The target is an Activator of Hsp90 ATPase homologue 1/2-like C-terminal domain-containing protein from Lysobacter. Its site spans strands, loops and a helical stretch.

Target sequence: MQHGEFTIERTYAASPRKLFRAWADPQAKRAWSVCQDGMATIEHRMDFRPGGEEVIVNRGPGDAIHRFHGHYLDIVEDHRIVYGFSMDVDEQRLTASLATVQFLPGDAGTRMVFTEQLAFFDGLQTLQERREGTAVLFDNIALYLHEATAQ

Starting minibinder: DEAFDDAFVDRILRDPSFPPGFWGLLGLSLYIRLARARRRGDEERAARLERARERLSRESPAFAEGFERARRSPRVRRLLERR

The site includes the target's P61–D63, V89–Q92, F121–L124 and E129–V136. All structures and binding effects here are computed from models, not measured. Each design swaps binder residues in the reference, the best sequence so far.

## Design 1: R33→M

Problem: After R33→M, does the binder attach better than before?

Solution: No, it is predicted to attach far less well. R33, in binder helix 2, hydrogen-bonds to the backbone of target G62 and D63. Methionine's side chain cannot donate those bonds, which may be why the model finds no reliable placement.

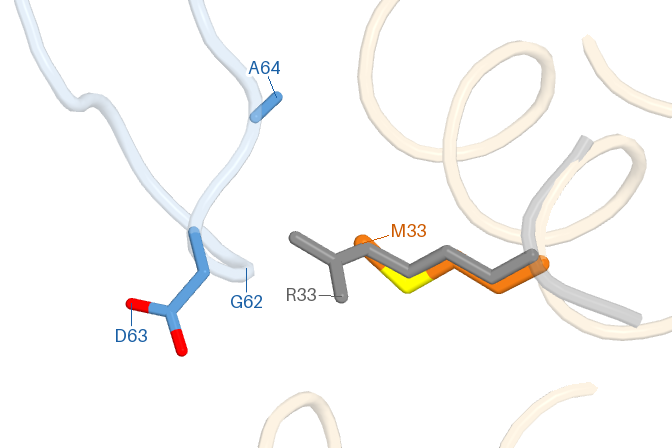
R33→M beside target G62, D63 and A64, with the old side chain gray, the new one orange and target residues blue. In every panel, a dashed line is a polar contact in that particular model; the description keeps to bonds found in a majority of the models.

## Design 2: R33→F

Problem: Where does R33→F land relative to the reference?

Solution: Far below it in predicted binding, again without a dependable docking. Like methionine, phenylalanine lacks arginine's charge and donors, suggesting that hydrophobic bulk cannot replace them.

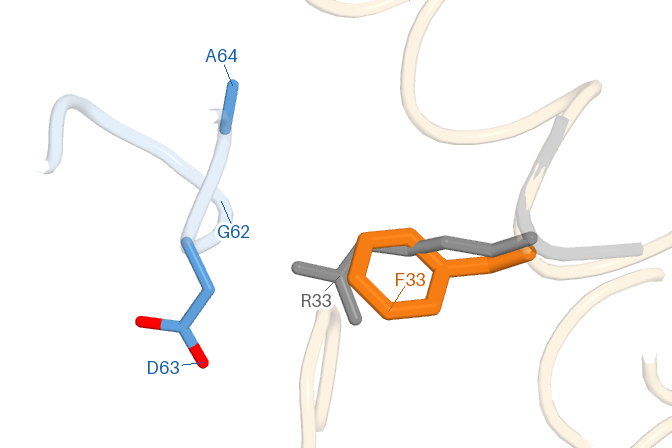
R33→F beside target G62, D63 and A64.

## Design 3: L26→Y

Problem: If we make L26→Y, do we lose affinity?

Solution: Yes, predicted affinity falls sharply. L26, in helix 2, rests against target P61. Tyrosine may be too large here, though the modelled complex is too uncertain to show its contacts.

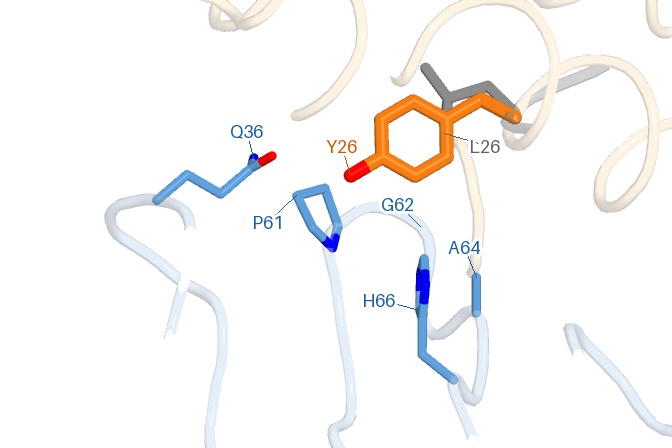
L26→Y near target Q36, P61, G62, A64 and H66.

## Design 4: G21→A

Problem: Should G21→A be avoided?

Solution: No, it boosts predicted binding. G21, in helix 2, only grazes target E129 and E132, whereas alanine sits against E132. Its methyl group probably adds packing and steadies the helix. This becomes the reference.

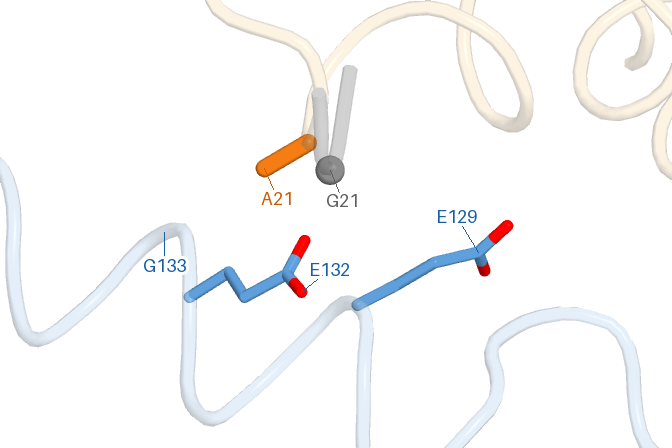
G21→A near target E129, E132 and G133.

## Design 5: A70→I

Problem: Does A70→I leave binding better or worse than the reference?

Solution: Much worse, by prediction. In helix 4, alanine's faint touch on target L124 becomes firm contact. But binder S73 trades its hold on target D122 for a backbone bond, and binder R75 leaves target F121. The branched side chain may displace its neighbors.

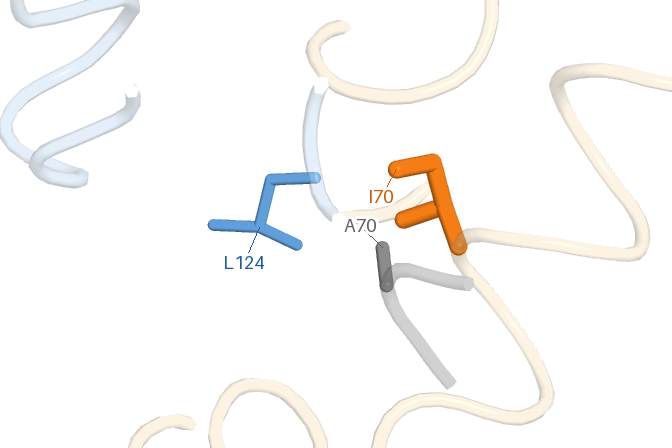
A70→I beside target L124.

## Design 6: L26→V and R83→K

Problem: Do L26→V and R83→K do anything to binding?

Solution: Yes, they greatly weaken it in the model. Valine scarcely reaches target P61, which leucine covered. At the binder's tail, lysine brushes target E91, where arginine had no lasting contact. Lost packing is a plausible cause, but the swaps are not separated.

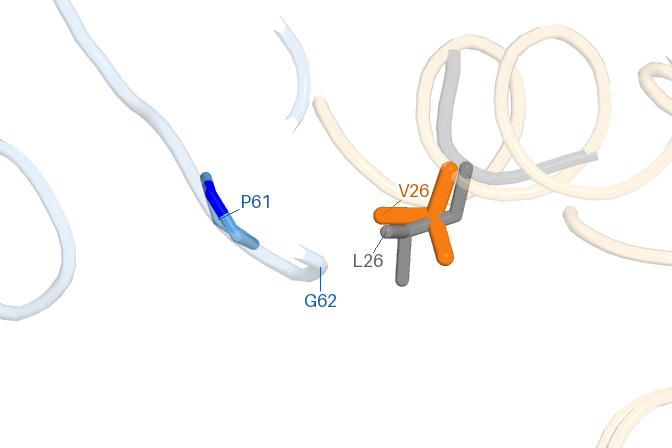
L26→V near target P61 and G62.

## Design 7: R83→Y

Problem: Does the binder attach better after R83→Y?

Solution: No, predicted binding is about as before. Tyrosine only skims target E91 and arginine had no steady partner, so this terminal position seems to contribute little. The reference stays.

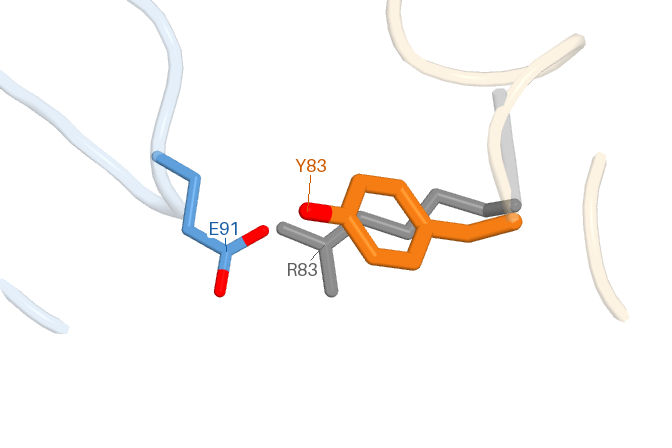
R83→Y near target E91.

## Design 8: A3→L

Problem: Where does A3→L land against the reference?

Solution: Far below it in predicted binding. In the binder's opening loop, alanine lightly touches target G62 and D63, while leucine presses against D63. Covering a carboxylate with hydrocarbon may be costly, but the contacts do not explain so large a drop.

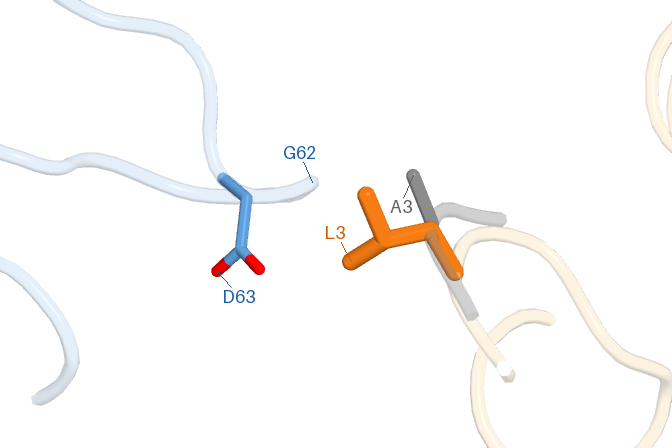
A3→L beside target G62 and D63.

## Design 9: A3→S and S73→N

Problem: If we make A3→S and S73→N, do we lose affinity?

Solution: Yes, predicted affinity falls steeply. S3 settles against target D63. In the loop after helix 4, S73 touches and hydrogen-bonds to target D122; asparagine instead bonds to its backbone and meets target L124. Binder R75 gains a salt bridge with D122, but binder R69 and R75 each lose a backbone bond. This rearrangement may be costly, though neither swap can be singled out.

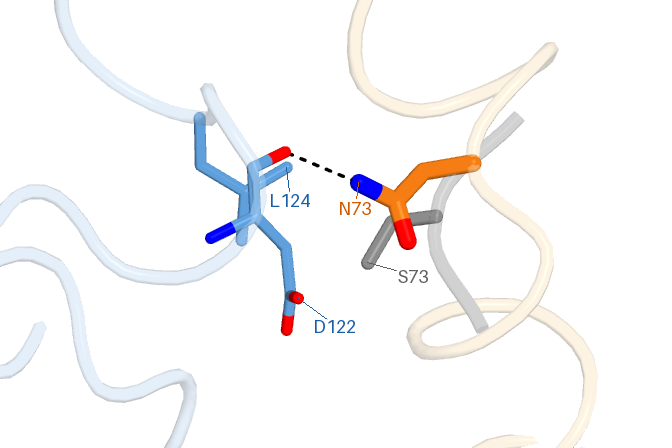
S73→N near target D122 and L124.

## Design 10: S73→N

Problem: Should S73→N on its own be avoided?

Solution: Yes, predicted binding drops heavily, and no trustworthy complex emerges. This swap thus does harm without A3→S. Serine's short hydroxyl probably fits target D122 in a way the longer amide cannot.

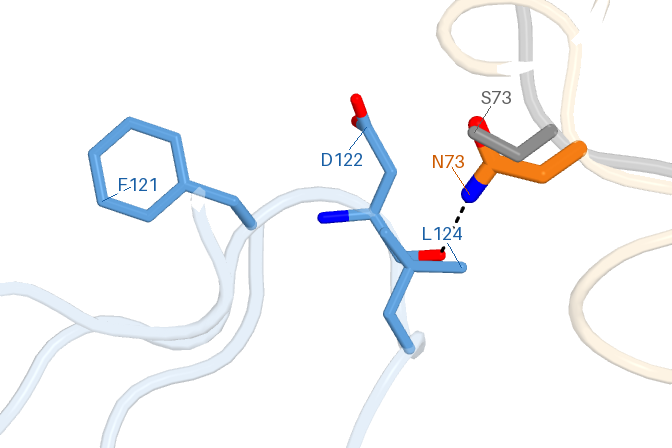
S73→N near target F121, D122 and L124.

## Design 11: A21→Y

Problem: Does A21→Y leave binding better or worse?

Solution: Neither; predicted binding looks about equal. Tyrosine extends alanine's contact with target E132 to E129, G133 and V136. There is apparently room for a ring, but the wider contact brings no benefit, and alanine stays.

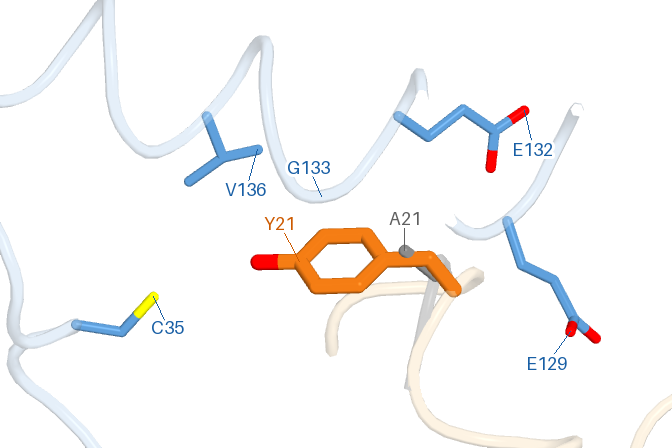
A21→Y near target C35, E129, E132, G133 and V136.

## Design 12: D1→S and L79→N

Problem: Do D1→S and L79→N do anything to binding?

Solution: Yes, they strengthen predicted binding greatly. Position 1 makes no steady contact either way. In helix 5, L79 lies against target E91 and Q92, while asparagine hydrogen-bonds to Q92. Binder P19, F22 and L28 also gain contacts with target V136, G133 and L124, respectively. An amide may suit this polar patch, and losing D1's charge may help near an acidic site, but neither is tested alone. Both enter the reference.

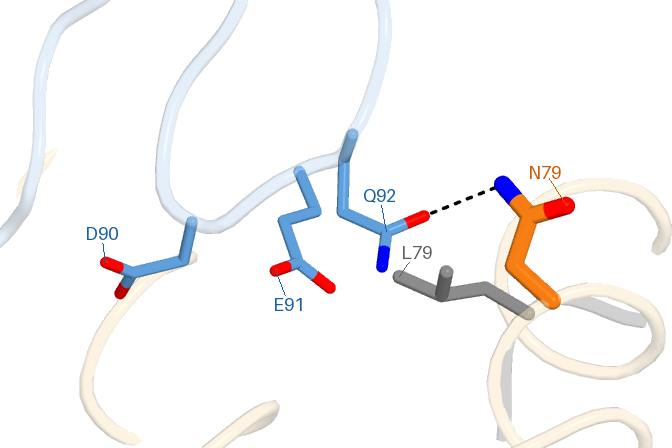
L79→N near target D90, E91 and Q92.

## Design 13: R33→K

Problem: Does the binder attach better after R33→K?

Solution: Yes, it is predicted to attach better. Lysine keeps arginine's bonds to the backbone of target G62 and D63 and adds a salt bridge with target D90. Binder R36 also gains a bond to D90's backbone. Unlike methionine and phenylalanine, lysine retains the charge and donors this spot seems to need. It joins the reference.

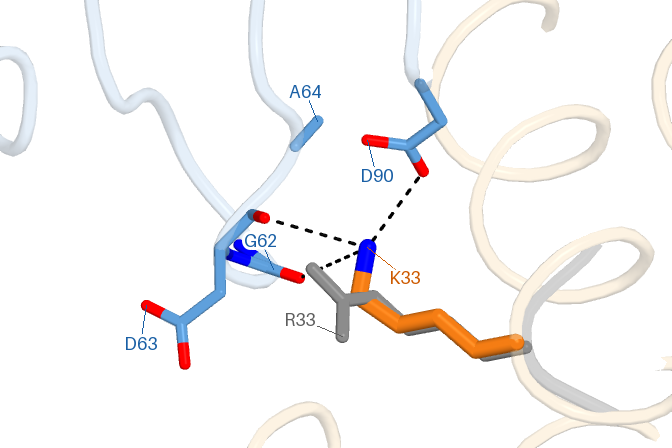
R33→K near target G62, D63, A64 and D90.

## Design 14: F4→I

Problem: Where does F4→I land relative to the reference?

Solution: On par in predicted binding. Both side chains in the opening loop lie against target G62, so a ring seems unnecessary. Other changes may cancel: binder I12 gains contact with target P61 as binder L26 loses it. F4 stays.

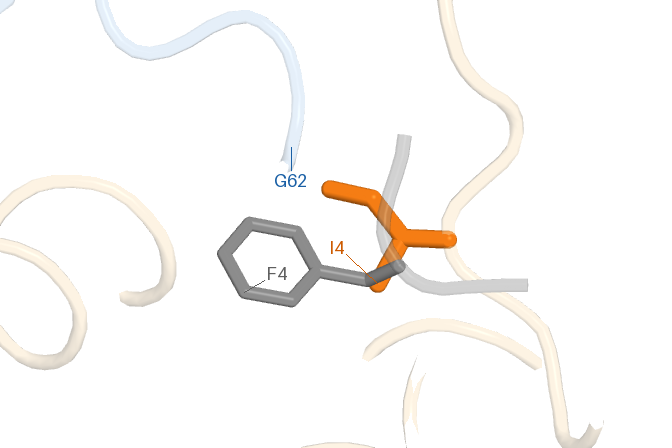
F4→I beside target G62.

## Design 15: K33→F and R75→E

Problem: If we make K33→F and R75→E, do we lose affinity?

Solution: Yes, predicted affinity falls. Phenylalanine still touches target D63 but gives up lysine's hydrogen bonds and salt bridge. In helix 5, E75 keeps its backbone bond to target D122, but leaves target F121 and brings negative charge close to D122. Either change could contribute.

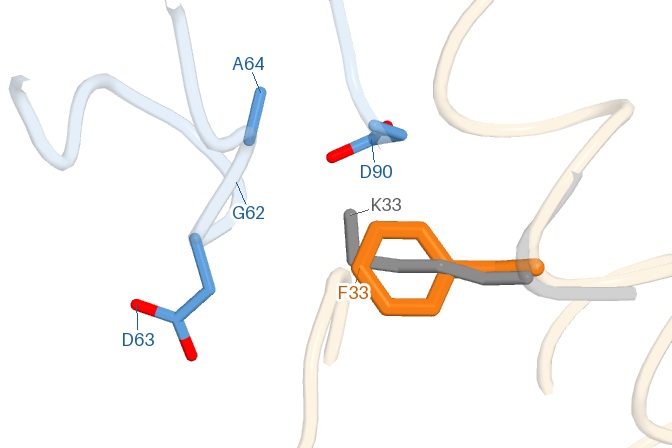
K33→F near target G62, D63, A64 and D90.

## Design 16: R75→G

Problem: Should R75→G be avoided?

Solution: Not necessarily; it is predicted to be neutral. Contact with target F121 disappears, but the bond to target D122 survives because it uses the binder's backbone. Arginine's side chain seems dispensable, though the reference keeps it.

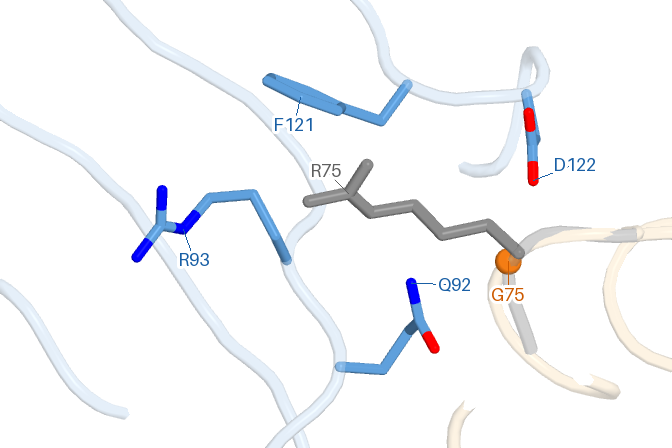
R75→G near target Q92, R93, F121 and D122.

## Design 17: A21→N and S73→I

Problem: Do A21→N and S73→I leave binding better or worse?

Solution: Far worse, by prediction. Asparagine adds target E129 and G133 to alanine's contact with E132. Isoleucine touches target D122 and L124 but loses serine's hydrogen bond. That loss fits the earlier sensitivity of position 73, but asparagine, a poor helix former, may share the blame.

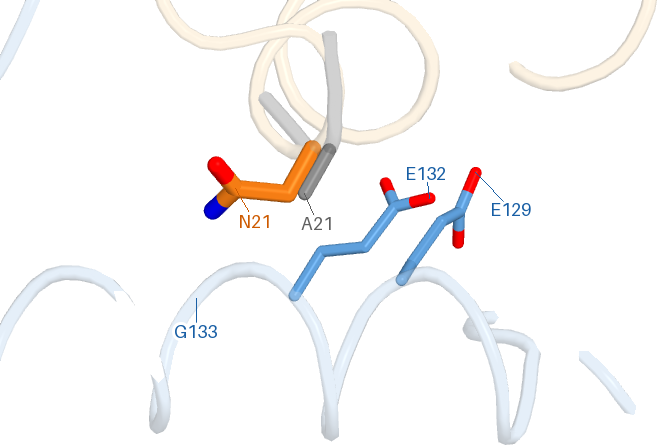
A21→N near target E129, E132 and G133.

## What the target wants

The best overall is design 13, carrying D1→S, G21→A, R33→K and L79→N. Its interface is confidently modelled, and its predicted binding is far better than the start's.

Final sequence: SEAFDDAFVDRILRDPSFPPAFWGLLGLSLYIKLARARRRGDEERAARLERARERLSRESPAFAEGFERARRSPRVRRNLERR

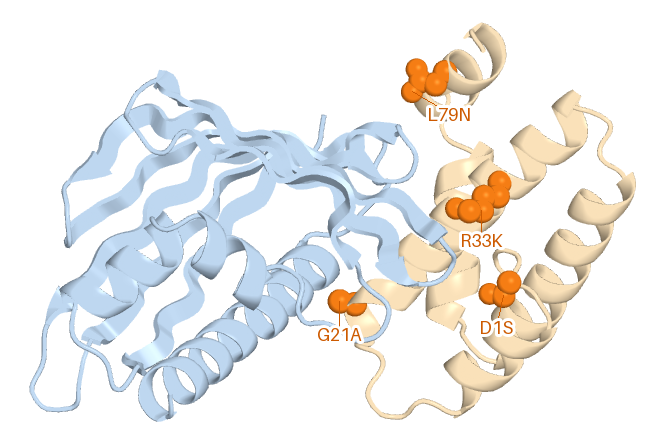
The final complex, with the target pale blue, the binder pale orange and side chains that differ from the start as orange spheres.

The predictions favor a positive hydrogen-bond donor at binder position 33, best lysine, linking target G62, D63 and D90. They favor serine at 73 against target D122, leucine at 26 against target P61, and alanine over glycine at 21, where tyrosine does about as well. Asparagine at 79, bonded to target Q92, is favored together with serine at 1. Binder F8, L25, L28 and V76 supply hydrophobic contacts, and S29, R36 and R69 polar ones, though none is varied here.

Positions 4, 75 and 83 tolerate isoleucine, glycine and tyrosine, respectively. The predictions disfavor hydrophobic residues at 33, tyrosine at 26, asparagine at 73 and large aliphatic side chains at 3 and 70, even where these add contact.